A nanobody against a Spo0A domain protein from Ruminococcus

The binder covered a largely helical surface near the N-terminus of the target chain, where exposed hydrophobic side chains lay among charged ones. The target was a sporulation initiation factor Spo0A C-terminal domain-containing protein from Ruminococcus, possibly just one domain of it, and the binder was a nanobody of 119 residues. All structures and outcomes described here came from computer prediction, and none was measured in an experiment.

Target sequence: MKKVTEAEVYKLLVRIGVSAGYTGIDYIIRAVFAINAGKVDNLGEVYDIIAKEDNIKSGAVERNIRTAINRAYEHRPRIFSELFSIDSKPTNKLFIYAVVNYFRYGKVGKA

Starting nanobody sequence: QVKLQESGGGLVQPGESLTLSCAVSVRLEDFYIAGWYRQAPGKQREMVASITISGRTNYLDSVKGRFTVSRDNTKNTVKLQMNSLKPEDTAIYYCNAELNTWDETYDYWGQGTQVTVSS

Residues are numbered sequentially along each chain, without an antibody numbering scheme. At the start, the binder's CDR1 residue Tyr32 lay against target Glu6, Tyr10 and Ile29 and hydrogen-bonded to Asp26. In CDR2, Arg56 formed a salt bridge with that same aspartate. In CDR3, Trp102 paired its backbone with that of target Val4 and rested against Val4, Phe33, Asn36, Phe103 and Arg104. Every change below was made in the binder, and each mutant was compared with the parent sequence, meaning the best design up to that point.

Changing glutamate 29 to aspartate in CDR1 was computed to be neutral. The glutamate had only grazed target Ala7, and the shorter acid grazed Ala7 and Lys11. Neither engaged the target firmly, and the parent sequence was kept.

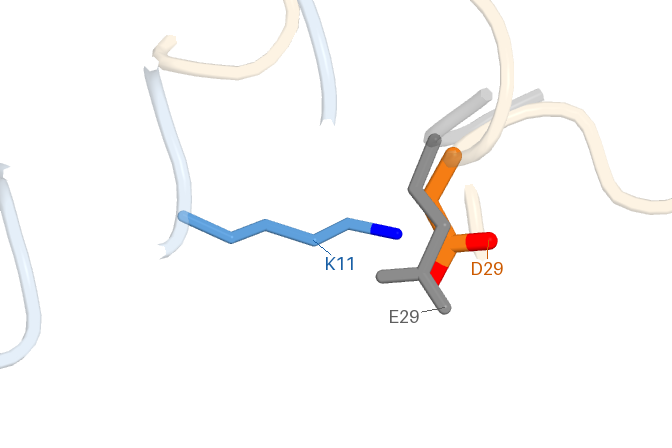
Binder glutamate 29 to aspartate near target Lys11, with the old side chain gray, the new one orange and target residues blue. The close-ups each come from a single predicted structure, whose polar contacts are dashed; the description keeps to bonds found in a majority of the models.

The mutant with isoleucine 53 changed to leucine in CDR2 outperformed the parent sequence in silico and replaced it. Isoleucine had rested on target Tyr10, whereas leucine reached both Tyr10 and Ala7. Leucine branches farther from the backbone, which probably suited this hydrophobic patch on the helix.

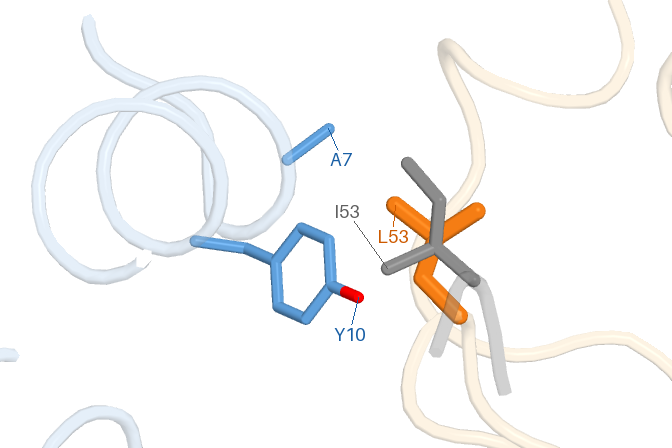
Binder isoleucine 53 to leucine, with target Ala7 and Tyr10.

Aspartate 103 to serine in CDR3 made no appreciable computed difference and was not retained. A salt bridge to target Lys3 disappeared, and the serine found no lasting partner. That particular ion pair apparently contributed little.

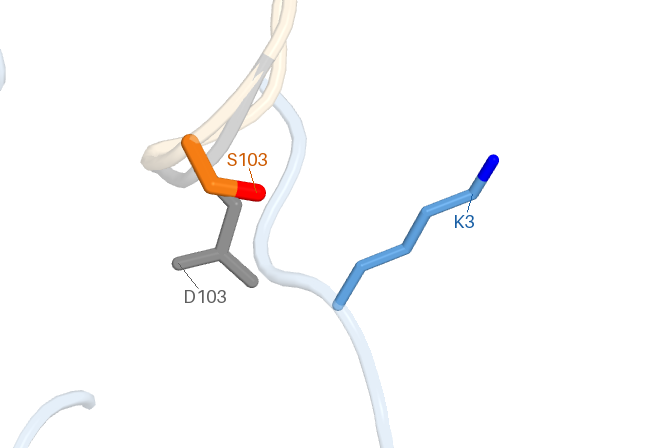
Binder aspartate 103 to serine, with target Lys3.

Asparagine 100 to lysine in CDR3 was computed to be favorable and entered the parent sequence. The backbone hydrogen bond and packing with target Glu6 survived, while asparagine's additional hydrogen bond to Glu6 gave way to contact with Phe33. No salt bridge appeared, so the gain may have come from lysine's long hydrocarbon stem lying against the aromatic ring.

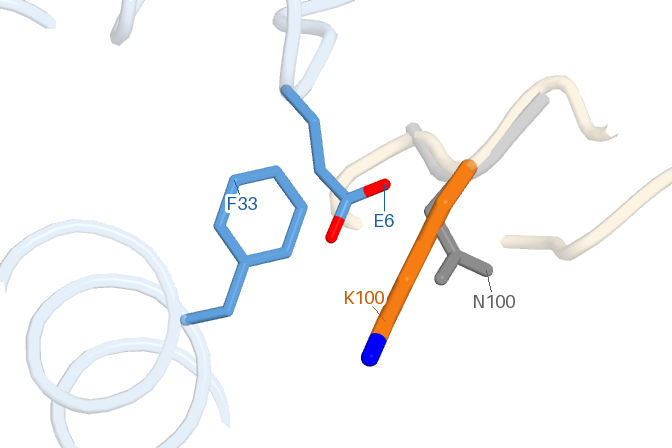
Binder asparagine 100 to lysine, with target Glu6 and Phe33.

A mutant combining glutamate 29 to serine, tyrosine 32 to leucine, leucine 99 to glutamate and tryptophan 102 to phenylalanine underperformed by a wide margin in silico and was discarded. Leucine at 32 kept the packing but, lacking a hydroxyl, lost the hydrogen bond to target Asp26. The smaller ring at 102 touched target Val32 but no longer Arg104, and glutamate at 99 gave up close contact with Thr5. A new backbone hydrogen bond from position 29 to target Lys11 did not compensate. The aromatic replacements were plausible causes, though neither was tested alone.

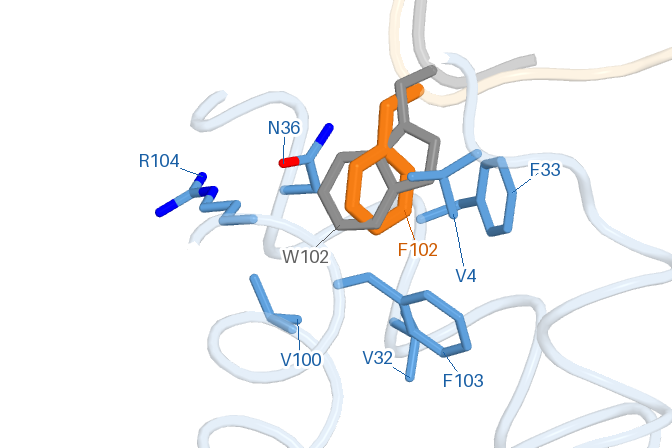
Binder tryptophan 102 to phenylalanine, with target Val4, Val32, Phe33, Asn36, Val100, Phe103 and Arg104.

Aspartate 103 to glutamate left the prediction essentially level, and the parent sequence stood. In these models neither acid held a steady contact with the target, so the extra length had little to act on.

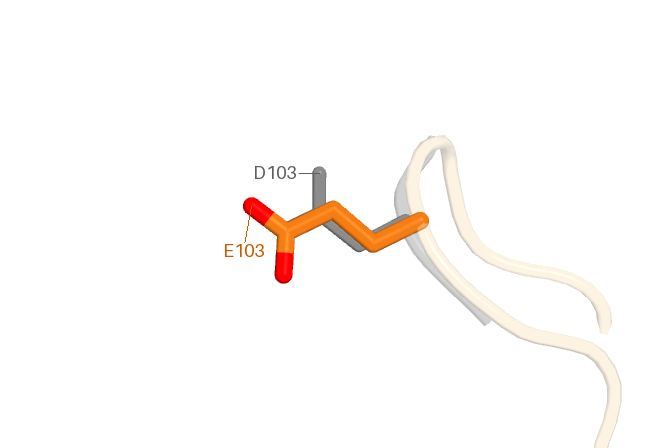
Binder aspartate 103 to glutamate, with no target residue near enough to draw.

Together, isoleucine 33 to valine, glutamate 98 to lysine, leucine 99 to glutamate and threonine 101 to serine were computed to be favorable, and all four were carried forward. Replacing the acid at 98 removed a negative charge close to target Glu6, although the lysine made no stable contact. Glutamate at 99 traded packing on target Thr5 for a salt bridge with Lys3, while serine at 101 touched both residues. Valine at 33 only brushed Glu6, and binder Ser54 lost a hydrogen bond to target Asp26. Better charge matching was a reasonable explanation, but no single change could be credited. Glutamate 99 had also appeared in the discarded four-change mutant, there without the salt bridge.

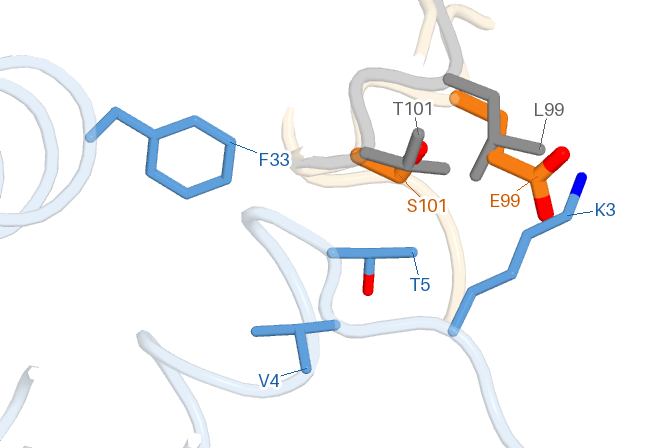
Binder threonine 101 to serine and leucine 99 to glutamate, with target Lys3, Val4, Thr5 and Phe33.

Glutamate 29 to serine, now on its own, performed on a par with the parent sequence in silico and was set aside. Both side chains merely skimmed target Ala7 and Lys11, suggesting that the negative charge here was dispensable.

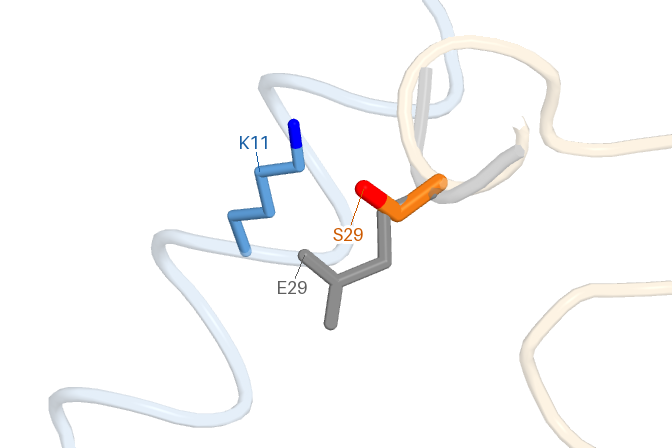
Binder glutamate 29 to serine, with target Lys11.

For serine 54 to glycine in CDR2, the computed result was neutral, leaving the parent sequence in place. Serine had lain at the fringe of target Tyr10, Ala20 and Ile25, and glycine stayed loosely near the first two. Neighboring Leu53 lost a backbone hydrogen bond to target Tyr10 at no evident cost.

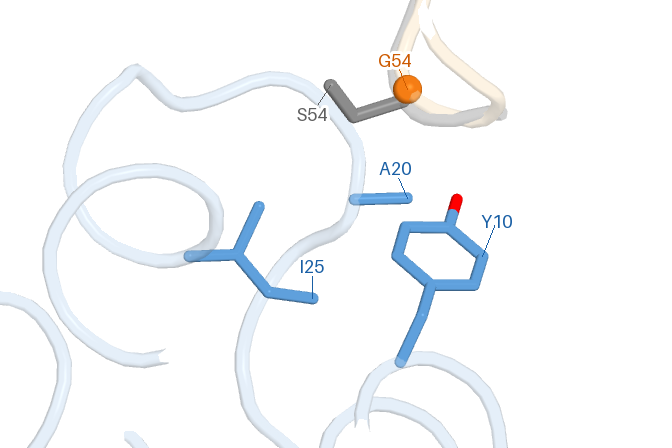
Binder serine 54 to glycine, with target Tyr10, Ala20 and Ile25.

Combining glutamate 29 to aspartate, leucine 53 to glycine, serine 54 to tyrosine and serine 101 to arginine was computed to be strongly unfavorable, and the mutant was dropped. It could not be placed reliably on the target, so its contacts were unknown. Glycine removed the side chain that had covered target Ala7 and Tyr10, and tyrosine added considerable bulk next door. Either might have disturbed CDR2, and the arginine could also have contributed.

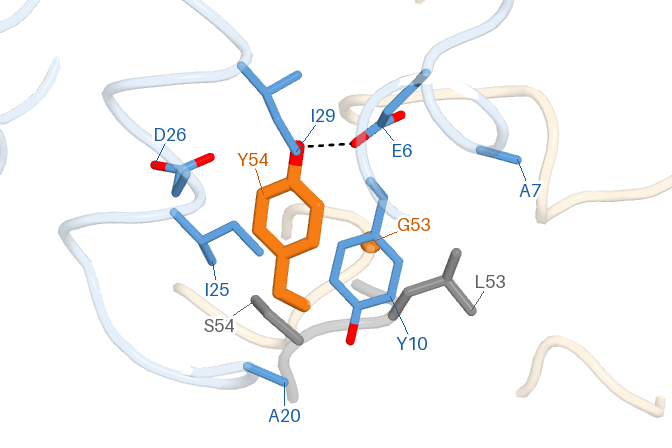
Binder serine 54 to tyrosine and leucine 53 to glycine, with target Glu6, Ala7, Tyr10, Ala20, Ile25, Asp26 and Ile29.

The mutant carrying glutamate 29 to tyrosine, aspartate 103 to glutamate and aspartate 107 to histidine outperformed the parent sequence in silico and took its place. Where glutamate at 29 had made only glancing contact, the tyrosine settled against target Tyr10 and Lys11. An aromatic ring can sit well against another ring and a lysine stem. Positions 103 and 107 had no persistent target contact before or after. The tyrosine was thus the visible difference at the interface, but its share of the gain was not isolated.

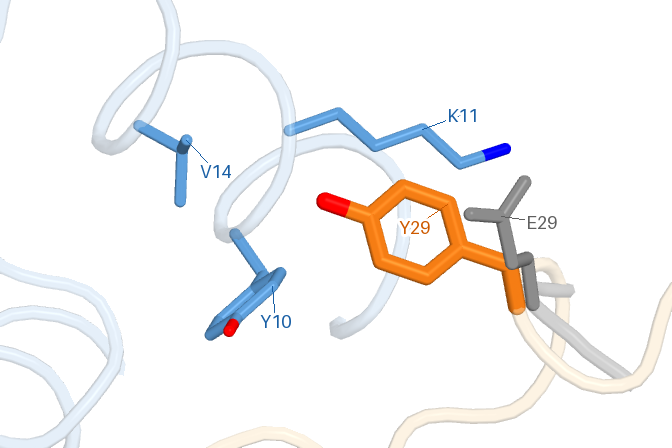
Binder glutamate 29 to tyrosine, with target Tyr10, Lys11 and Val14.

Phenylalanine 31 to proline in CDR1 underperformed severely in silico and was rejected. Proline actually sat closer on target Ala7 and Tyr10, whereas phenylalanine had only brushed Ala7. However, binder Tyr29 lost its packing on target Lys11, and binder Glu99 lost its salt bridge to Lys3. Proline's constrained backbone, or the loss of a ring that supported the loop, may have shifted the whole fit.

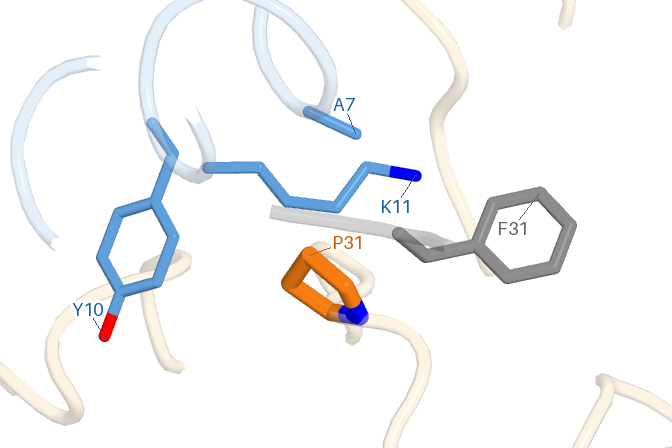
Binder phenylalanine 31 to proline, with target Ala7, Tyr10 and Lys11 and the old binder laid onto the new pose.

Aspartate 30 to asparagine, lysine 100 to methionine, serine 101 to leucine and glutamate 104 to asparagine were jointly computed to be highly unfavorable and went no further. No dependable arrangement of the complex emerged. In the parent sequence, Asp30 and Glu104 had formed salt bridges with target Lys11 and Lys3, respectively. Neutral amides cannot form such ion pairs, which may have mattered, though the changes at 100 and 101 could not be excluded.

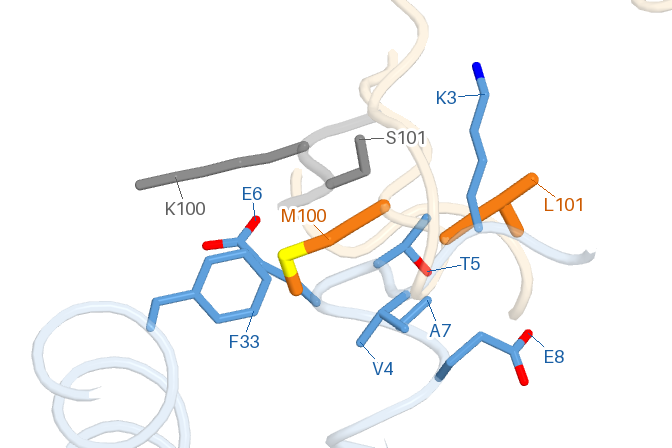
Binder lysine 100 to methionine and serine 101 to leucine, laid onto the earlier design's pose, with target Lys3, Val4, Thr5, Glu6, Ala7, Glu8 and Phe33.

In CDR1, tyrosine 29 to phenylalanine, aspartate 30 to tryptophan and tyrosine 32 to tryptophan together fell far below the parent sequence in silico and were abandoned. The binding position was again too uncertain to interpret. The changes removed the acid that had paired with target Lys11 and the tyrosine that had hydrogen-bonded to Asp26, and two bulky indole rings may have crowded the loop.

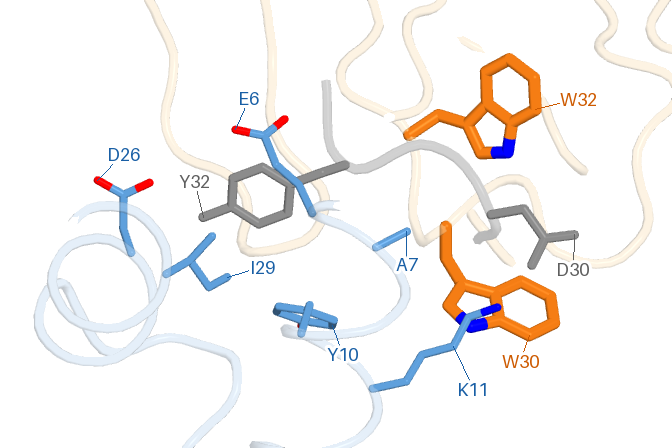
Binder tyrosine 32 to tryptophan and aspartate 30 to tryptophan, laid onto the earlier design's pose, with target Glu6, Ala7, Tyr10, Lys11, Asp26 and Ile29.

Serine 101 to arginine alone was computed to be unfavorable, so the serine stayed. Arginine still touched target Lys3 but brought a positive charge close to it and lost contact with Thr5. Binder Glu104 lost its salt bridge to Lys3, and Trp102 exchanged contact with target Arg104 for Val32. Repulsion and added bulk probably unsettled this stretch of CDR3.

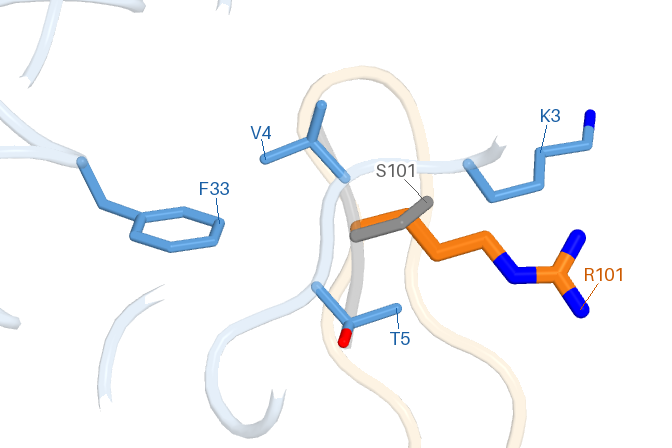
Binder serine 101 to arginine, with target Lys3, Val4, Thr5 and Phe33.

With leucine 53 to isoleucine, lysine 100 to arginine, glutamate 99 to lysine and serine 101 to leucine, the mutant underperformed greatly in silico and was not kept. Arginine at 100 gained a salt bridge to target Glu6, and leucine at 101 preserved the contacts with Lys3 and Thr5. Against that, the charge reversal at 99 broke the salt bridge to target Lys3, position 53 lost its backbone hydrogen bond to Tyr10, and binder Trp102 again left target Arg104. The new ion pair evidently did not offset the combined changes.

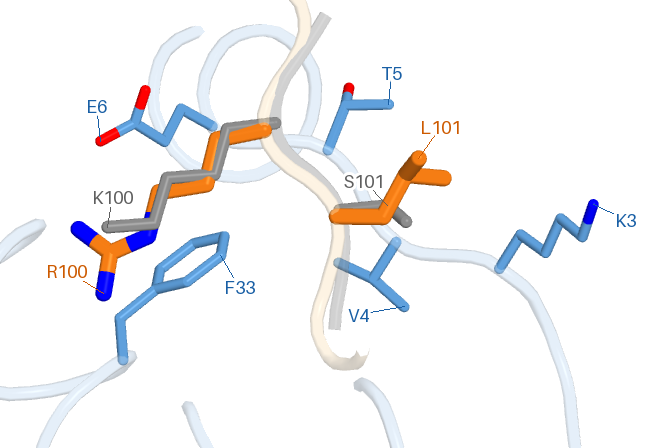
Binder lysine 100 to arginine and serine 101 to leucine, with target Lys3, Val4, Thr5, Glu6 and Phe33.

Tyrosine 29 to methionine was computed to be roughly neutral, and the tyrosine remained. Methionine made only light contact with target Ala7, Tyr10 and Lys11. The ring's closer packing therefore seemed inessential, a caution against assigning it the earlier gain.

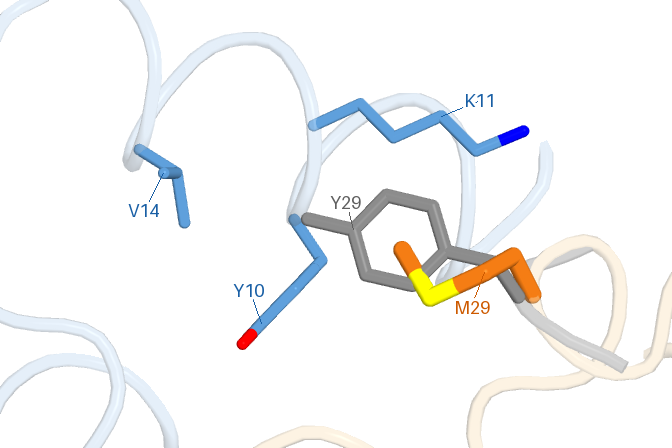
Binder tyrosine 29 to methionine, with target Tyr10, Lys11 and Val14.

The combination of tyrosine 29 to histidine, phenylalanine 31 to valine, serine 54 to threonine and serine 101 to threonine was computed to be very unfavorable and was discarded. Threonine at 54 gained packing on target Tyr10 and Ile25, but histidine at 29 sat loosely, position 101 lost Thr5, and binder Glu104 lost its salt bridge to target Lys3. Valine at 31 grazed target Ala7 just as phenylalanine had. These modest shifts did not clearly explain so large a drop.

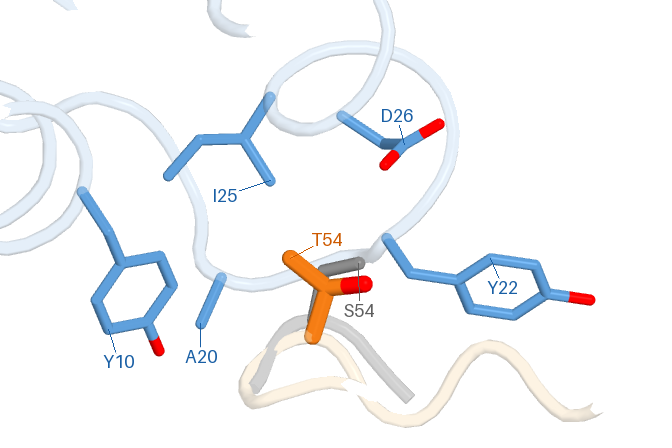
Binder serine 54 to threonine, with target Tyr10, Ala20, Tyr22, Ile25 and Asp26.

The best design overall was the parent sequence established by the changes at 29, 103 and 107. It carried Tyr29, Val33, Leu53, Lys98, Glu99, Lys100, Ser101, Glu103 and His107, and it far outperformed the starting nanobody in silico, with a confidently modelled interface.

Final nanobody sequence: QVKLQESGGGLVQPGESLTLSCAVSVRLYDFYVAGWYRQAPGKQREMVASITLSGRTNYLDSVKGRFTVSRDNTKNTVKLQMNSLKPEDTAIYYCNAKEKSWEETYHYWGQGTQVTVSS

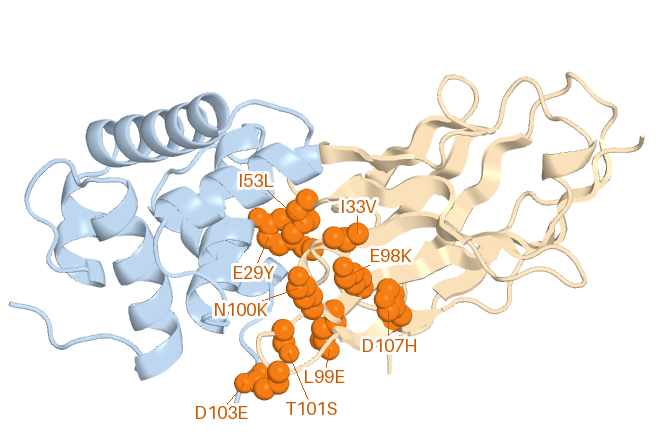
The whole final complex, with the target pale blue, the binder pale orange and side chains that differ from the start as orange spheres.

The predictions favored a binder that covered two hydrophobic patches and matched the charges around them. At the patch around target Tyr10, they favored leucine at binder position 53, alongside Tyr32 and Arg56, both of which engaged target Asp26. At the patch around target Phe33, they favored the long stem of binder Lys100 beside the large ring of Trp102, with backbone hydrogen bonds to target Glu6 and Val4. Tyr32 and Trp102 were replaced only in groups, always with poor results, and Arg56 was never varied.

The best models placed acids at binder positions 99 and 104 toward target Lys3, an acid at 30 toward Lys11, no acid at 98 near Glu6, and a small residue at 101. Binder positions 29 and 103 tolerated several side chains, and 54 tolerated glycine. The predictions weighed against arginine at 101 and proline at 31, and, less directly, against stripping away the acids facing the target's lysines or crowding CDR1 and CDR2 with bulky rings.